Fitting a nanobody to a predicted ABC-type ATPase

How can a binder cover a patch of aromatic and aliphatic side chains while accommodating the charged and polar groups around it? That is the problem posed by this site on a predicted ABC-type ATPase from Bacteroidota, whose sequence here may be one domain of the protein.

Target sequence: MKPNLYVIAGPNGAGKSLFSATLVDTDFEVFDGDKYISRLQHQFPEIGSDVLNNRVNEIDFQEAKENAIHAQGNFAFETNFSSENPTFSVRQFKAAGYNVHLVFMGVDTLEECIQRVDIRVRSGGHKVTEGSIEYNFKHGYKNLYAYYAVFDTVTLYENSIAARDAQTVPQKLLFLKKTTVKVYHKELPSWAQKFLQVILPKSKKIS

Starting nanobody: QVQLQESGGGLVQPGGSLRLSCAASGTFSNFFTMGWYRQAPGKERELVASIILDITTNYAESVEGRFTISRDNVKNTLYLQMNSLKPEDTAMYYCRDAVTKSWGQGTQVTVSS

Co-folded model of the target and the binder:
Amino acid sequence: MKPNLYVIAGPNGAGKSLFSATLVDTDFEVFDGDKYISRLQHQFPEIGSDVLNNRVNEIDFQEAKENAIHAQGNFAFETNFSSENPTFSVRQFKAAGYNVHLVFMGVDTLEECIQRVDIRVRSGGHKVTEGSIEYNFKHGYKNLYAYYAVFDTVTLYENSIAARDAQTVPQKLLFLKKTTVKVYHKELPSWAQKFLQVILPKSKKIS
Amino acid sequence: QVQLQESGGGLVQPGGSLRLSCAASGTFSNFFTMGWYRQAPGKERELVASIILDITTNYAESVEGRFTISRDNVKNTLYLQMNSLKPEDTAMYYCRDAVTKSWGQGTQVTVSS
């Protein structure tokens, strides 16, 4: 039985933590860099956030991955996917015999993304500058379109603020496995329509 | 909010089979992670099986190879196929939606000769 890696990706405020929280009761080890940084800041309040970020990324995250691979345990981590670095982790886990899955949580516009982060910060969540939000938004989608093929599966979700009956519950939009595409909505947000065009340049086979 | 209703429990002899169903109603289920749990008298509730995104399934060691979790997203129904049932499988079985953290009311499974 092959172990599984989930890469939980998307811009700030898209709902990555909602999905990763559902793995707590499973046999998955979930790496949440923000929680690690918060824990370290509590223990070492005199140490700057840049130093703690570097420690988490270069030591704690690498050790967590190595421990999971050694144990052949199910693993998950969150990323904004604002760089290609997650693909190095994907290749590392694939080389160790893992099935690798991308779960991408999207928000249709940057304005919605900023609003969601504002709500989260007012509710006690971590702060992110608007410059960082914009950078992560642009590059996250760019990297989704560029690197989706390194994953064994890709699942797209959108977390809409406007859906009162859904109450910010993410909506499953699309599932890709190899060349098989399953679409769950007739009207896709623009970023998901673009994804579909990227993977199916000639025609759509399955709706 | 999601409402969950289990069914399919009952009395069965050792070696028998049962199929549990969990119908989800109310708000739209997002189909992230759902699971079956069980609680025997005097014991804590334990995970039996989970399904993630209809891609990944996980099983407790005590049921692996005998139980199969599955989901029908058209019917919004989670299933647990239980084969080769043993007396130690006797418990109240609950389904759970991990996103809303909702539980069903439970369905009793009794394995007795």

Every structure and binding verdict here comes from computation, not experiment. Residues are numbered sequentially along each chain, not by an antibody scheme. Substitutions are always in the binder, and each mutant is compared with its parent, the best design so far.

1. What do I52T and T56L do in CDR2? Result: The mutant scores below the starting design, which remains the parent. Binder I52 lies against target Y6, F19, L23 and F28, while binder T56 hydrogen-bonds to target Y6. The mutant cannot be placed reliably, but it plausibly suffers from adding a hydroxyl among hydrophobic groups and removing one that has a partner.

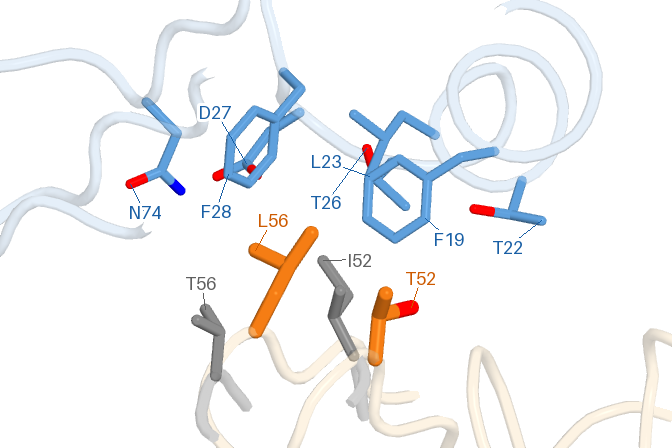
I52T and T56L near target F19, L23 and F28, with old side chains gray, new ones orange and target residues blue. Only one of the repeated predictions is pictured each time, with dashes for its possible hydrogen bonds; some don't hold up in repeat predictions, and the text doesn't count them.

2. How do the charges introduced by F32R and T56D fare? Result: They are predicted to be severely damaging. In the parent, F32 of CDR1 nestles among target L18, F19, T22, M105, Y157 and P170. No dependable pose emerges, though burying arginine there is probably costly, and aspartate may disturb the hydrogen bond to target Y6.

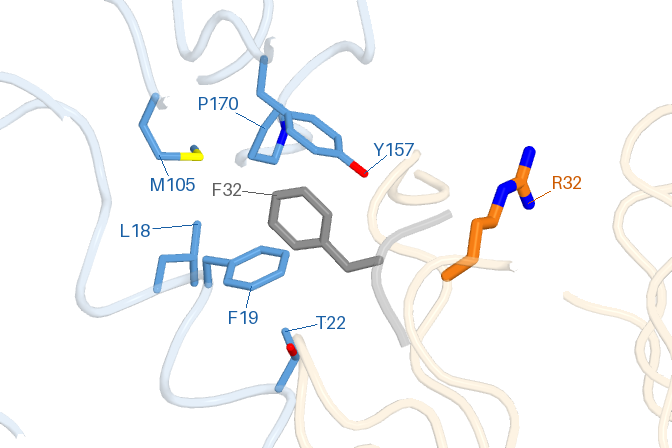
F32R beside target L18, F19, M105 and Y157.

3. What about the hydrophobic set F32L, I55V and T56I? Result: The modelled interaction gets much weaker, and its geometry is uncertain. Leucine replaces the ring in the target's hydrophobic pocket, valine shortens the side chain touching target H101 and F175, and isoleucine lacks a hydroxyl for target Y6. Any of these could contribute.

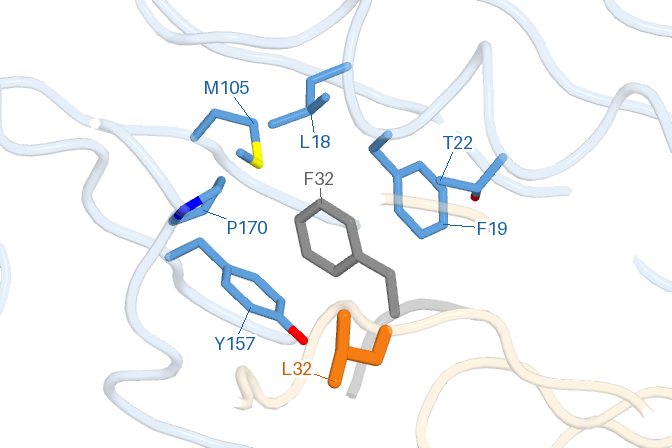
F32L, overlaid on the parent's pose, among target L18, F19, M105 and Y157.

4. What happens when F32L accompanies I55G? Result: This mutant is far less likely to bind, by the model. Its contacts are unresolved, but glycine leaves no side chain to meet target H101 and F175. It may also loosen CDR2 just as CDR1 gives up an aromatic contact.

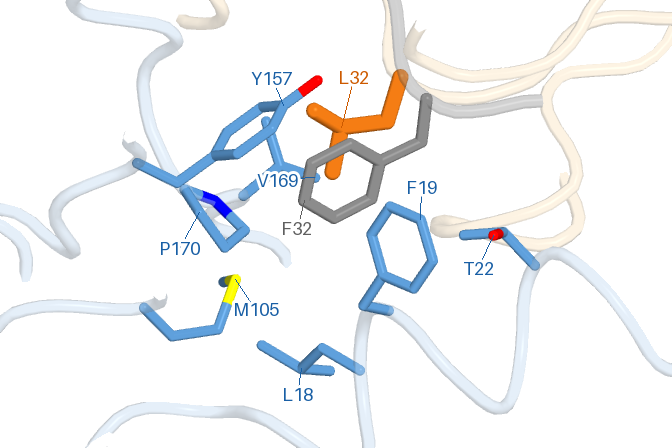
F32L with target F19, M105, Y157 and P170.

5. How does the interface respond to T33D and R96L? Result: The pair is predicted to be strongly deleterious. Binder T33 hydrogen-bonds to target T22, and R96 in CDR3 forms a salt bridge with target D25. Without a trustworthy pose, one can only infer that removing a positive charge and adding a negative one suits this acidic edge poorly.

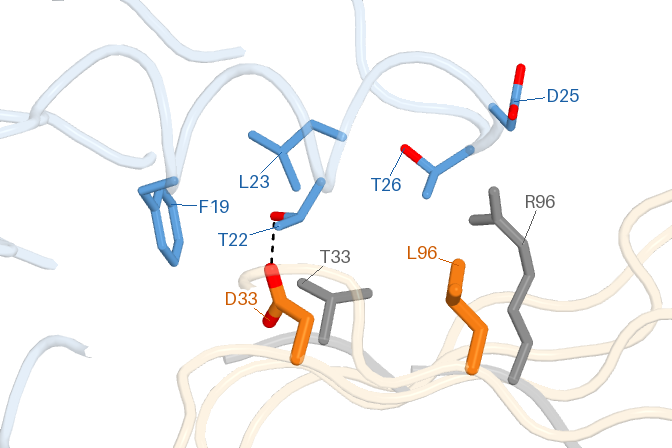
T33D and R96L near target T22 and D25.

6. Where do F32V and R96W leave the design? Result: It scores below the parent, with no settled binding arrangement. Valine offers the pocket around target F19 no aromatic face, and tryptophan cannot supply arginine's charge to target D25. The contacts do not explain why the setback is milder than in the F32L mutants.

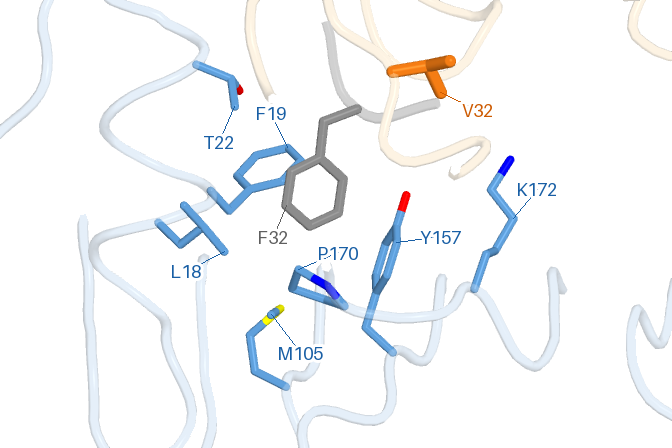
F32V among target L18, F19, M105 and Y157.

7. What follows from the polar substitutions T33N and D54T? Result: The modelled interaction gets weaker. In the parent, D54 of CDR2 makes a salt bridge with target K172, which neutral threonine cannot reproduce. Asparagine may also fit target T22 less well, although the new contacts are uncertain.

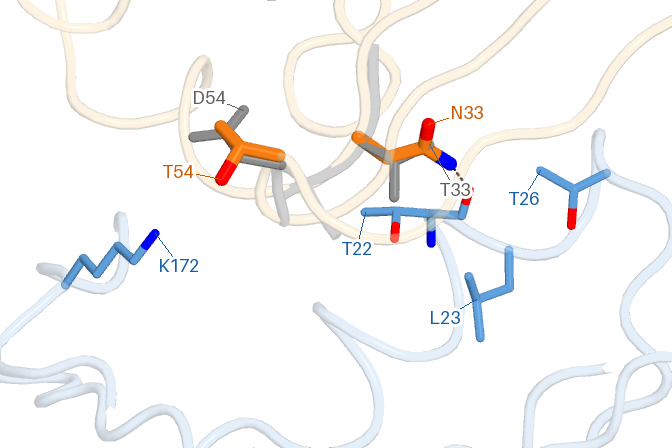
T33N and D54T with target T22 and K172.

8. What is the effect of N30G, F32L and I55D? Result: The mutant scores far below the parent and has no convincing pose. Binder N30 engages target Y157 through a backbone hydrogen bond, which glycine need not abolish. Likelier problems are the missing ring at binder position 32 and a carboxylate facing target F175.

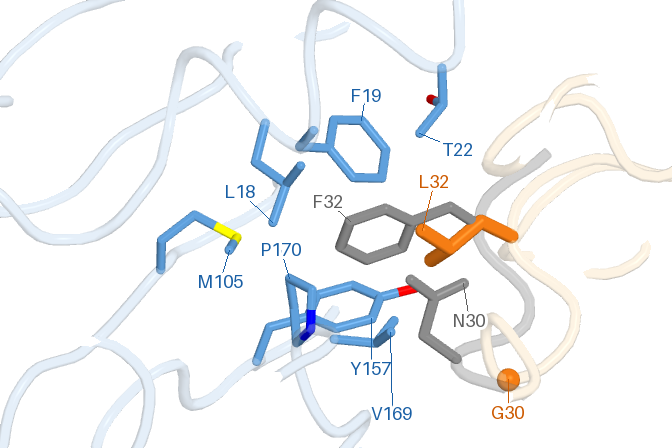
N30G and F32L near target F19, Y157, V169 and P170.

9. What do L53I and N58L do in CDR2? Result: They are predicted to be highly advantageous, and this mutant becomes the parent. Binder I53 keeps leucine's contacts with target Y6, F19 and Y157 and adds a backbone hydrogen bond to target K172. Binder position 58 trades contact with target D27 and a hydrogen bond to target N74 for packing against target T26 and F28. Elsewhere, binder Y37 reaches target D25, while binder N30 loses its hydrogen bond and binder T56 leaves target F28. Better hydrophobic coverage may explain the gain, but neither substitution is tested alone.

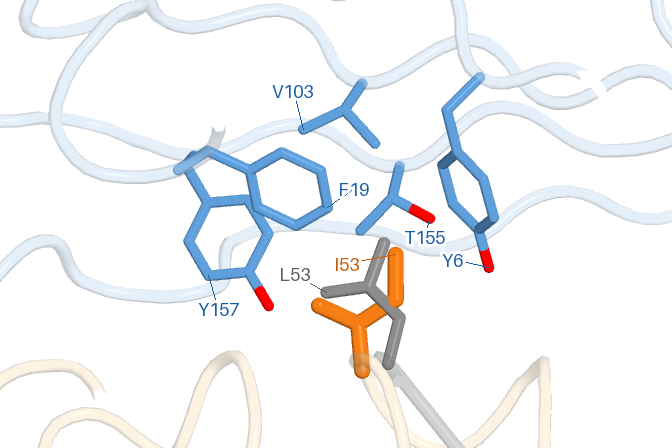
L53I beside target Y6, F19 and Y157.

10. How do S50D, I53K and V99F fare? Result: The modelled interaction gets much weaker, leaving the binder's placement in doubt. Lysine would bring charge to the aromatic cluster of target Y6, F19 and Y157. Binder S50 only grazes target T26, but aspartate there could feel the nearby acidic residues, and phenylalanine may crowd target L18, where binder V99 rests.

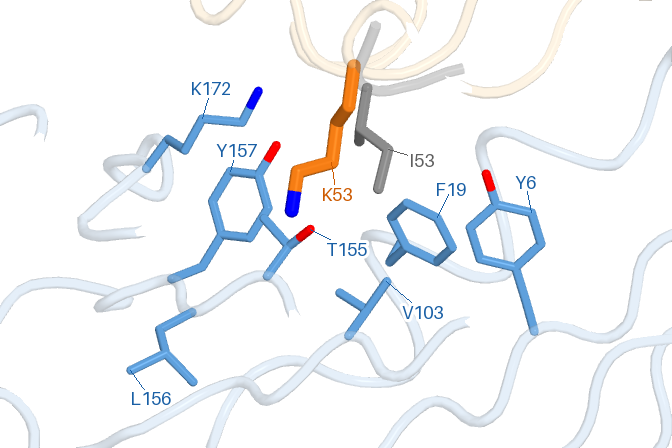
I53K, overlaid on the parent's pose, near target Y6, F19 and Y157.

11. What comes of F31Y with V99A? Result: The pair is predicted to be beneficial and is carried forward. Binder F31 has no consistent partner, whereas tyrosine brushes target Y157. Alanine gives up valine's packing on target L18 and just reaches target T22. Meanwhile, the binder's own F28 gains contact with target V169. These modest shifts offer no clear explanation.

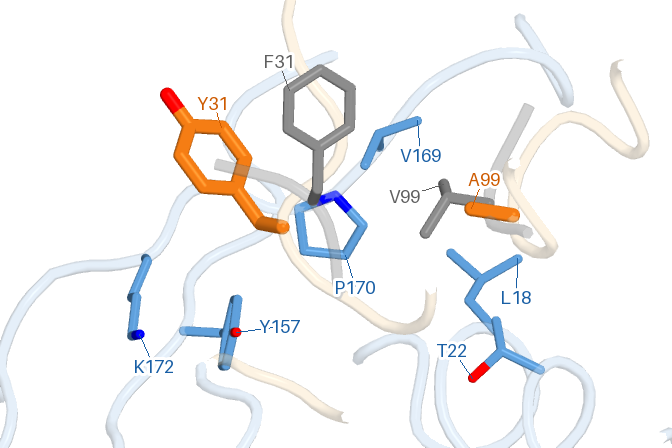
F31Y and V99A with target L18, T22 and Y157.

12. How does this parent take F32L and T56I? Result: The mutant is much less likely to bind, by the model, and cannot be positioned with confidence. This echoes mutant 3 without I55V, suggesting that losing the ring of binder F32 together with the hydroxyl of binder T56 is enough to disrupt the interface.

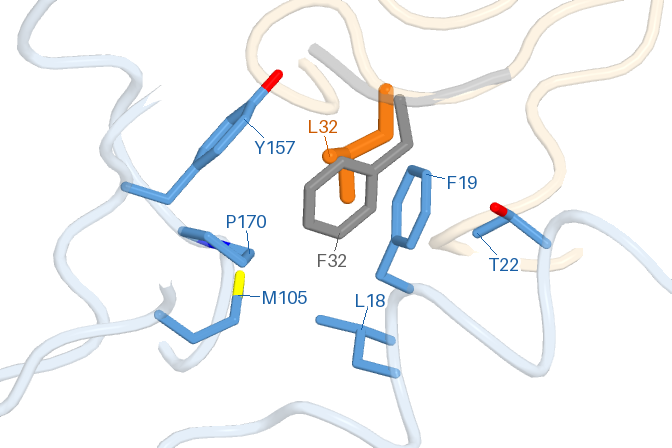
F32L amid target L18, F19, T22 and Y157.

13. What happens with F28Y, I55M and A99G? Result: The combination is predicted to be very damaging. Binder positions 28 and 99 keep their contacts, while methionine holds target F175 but exchanges target H101 for T153. Binder I53 gains target T155 but loses target Y6 and its hydrogen bond to target K172. The longer methionine may displace CDR2, though its effect is not isolated.

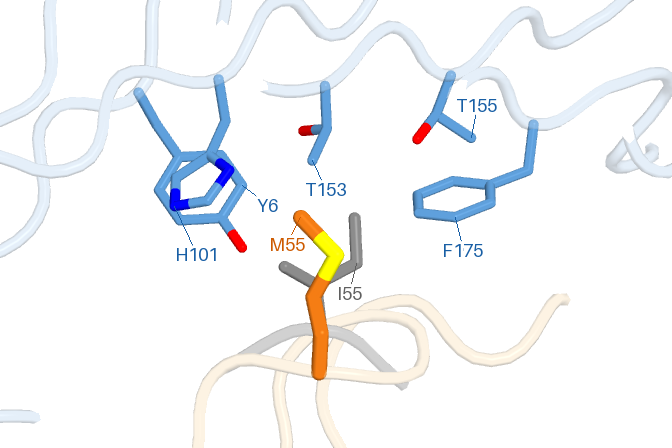
I55M near target H101, T153 and F175.

14. What about the conservative pair I53L and I55V? Result: It scores below the parent. Both positions keep their partners, so the backbone hydrogen bond to target K172 does not require isoleucine. The cost may be indirect: binder D54 loses its salt bridge with target K172, and binder F28 parts from target V169.

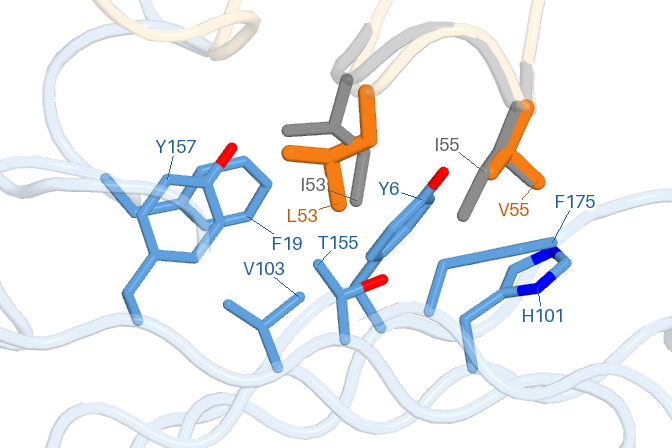
I53L and I55V with target Y6, F19, H101 and F175.

15. What if I55V comes with F28E and N30T? Result: The modelled interaction gets stronger, and all three pass into the parent. Binder V55 still meets target H101 and F175, and binder E28 retains target V169. Binder T30 lies against target V169 and P170, where asparagine has no steady hold. Binder I53 also gains target T155, while binder Y37 releases target D25. Threonine's methyl group may suit the target's nonpolar loop, but the credit belongs to the set.

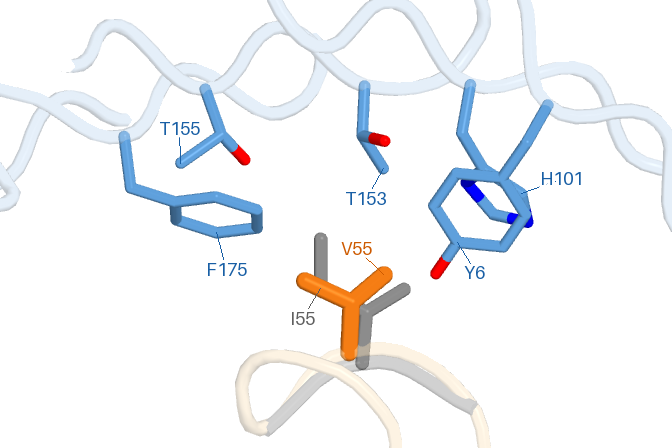
I55V beside target H101, T155 and F175.

16. How do the aromatic substitutions T30W and I52F fare? Result: They are predicted to be highly deleterious, and no reliable pose results. Phenylalanine may overfill the space that binder I52 occupies among target Y6, F19, L23 and F28. Tryptophan may likewise be too bulky beside target V169 and P170.

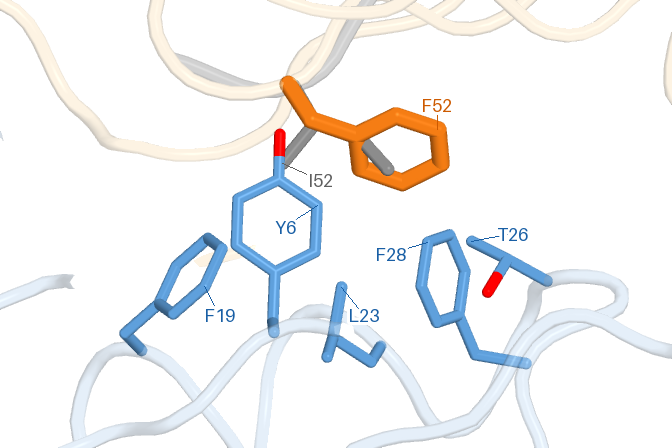
I52F among target Y6, F19, L23 and F28.

17. What do E28M and L58T bring? Result: The mutant scores below the parent. Methionine fails to hold target V169, and threonine keeps target F28 but touches target D27 in place of T26. New contacts, including a hydrogen bond from binder S29 to target Q171, apparently do not make up for the altered packing.

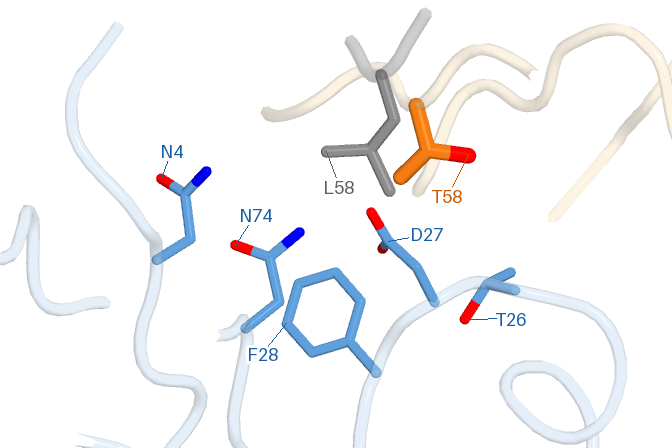
L58T near target T26, D27 and F28.

The best design overall is mutant 15, which scores far above the start and carries F28E, N30T, F31Y, L53I, I55V, N58L and V99A.

Final sequence: QVQLQESGGGLVQPGGSLRLSCAASGTESTYFTMGWYRQAPGKERELVASIIIDVTTLYAESVEGRFTISRDNVKNTLYLQMNSLKPEDTAMYYCRDAATKSWGQGTQVTVSS

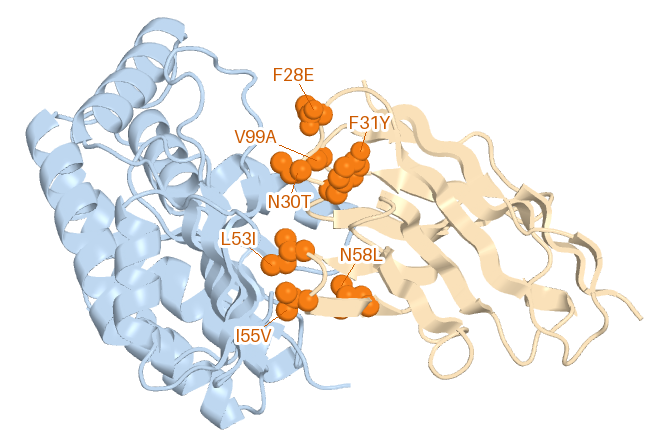
The final complex, with the target pale blue, the binder pale orange and side chains that differ from the start as orange spheres.

What does this target want from a binder? The predictions favor a closely fitted hydrophobic core built from CDR1 and CDR2: aromatic F32, branched aliphatic I52 and I53, valine or isoleucine at position 55, and leucine at position 58. Around it they favor matched polar groups, with binder T33 and T56 hydrogen-bonding to target T22 and Y6, and binder D54 and R96 pairing with target K172 and D25. Compact binder T30 appears to suit the loop at target V169 and P170.

The predictions disfavor designs that put charge in the core, remove the ring of binder F32, enlarge snug side chains or strip away polar partners. Because every mutant combines substitutions, each preference at a single position remains an inference.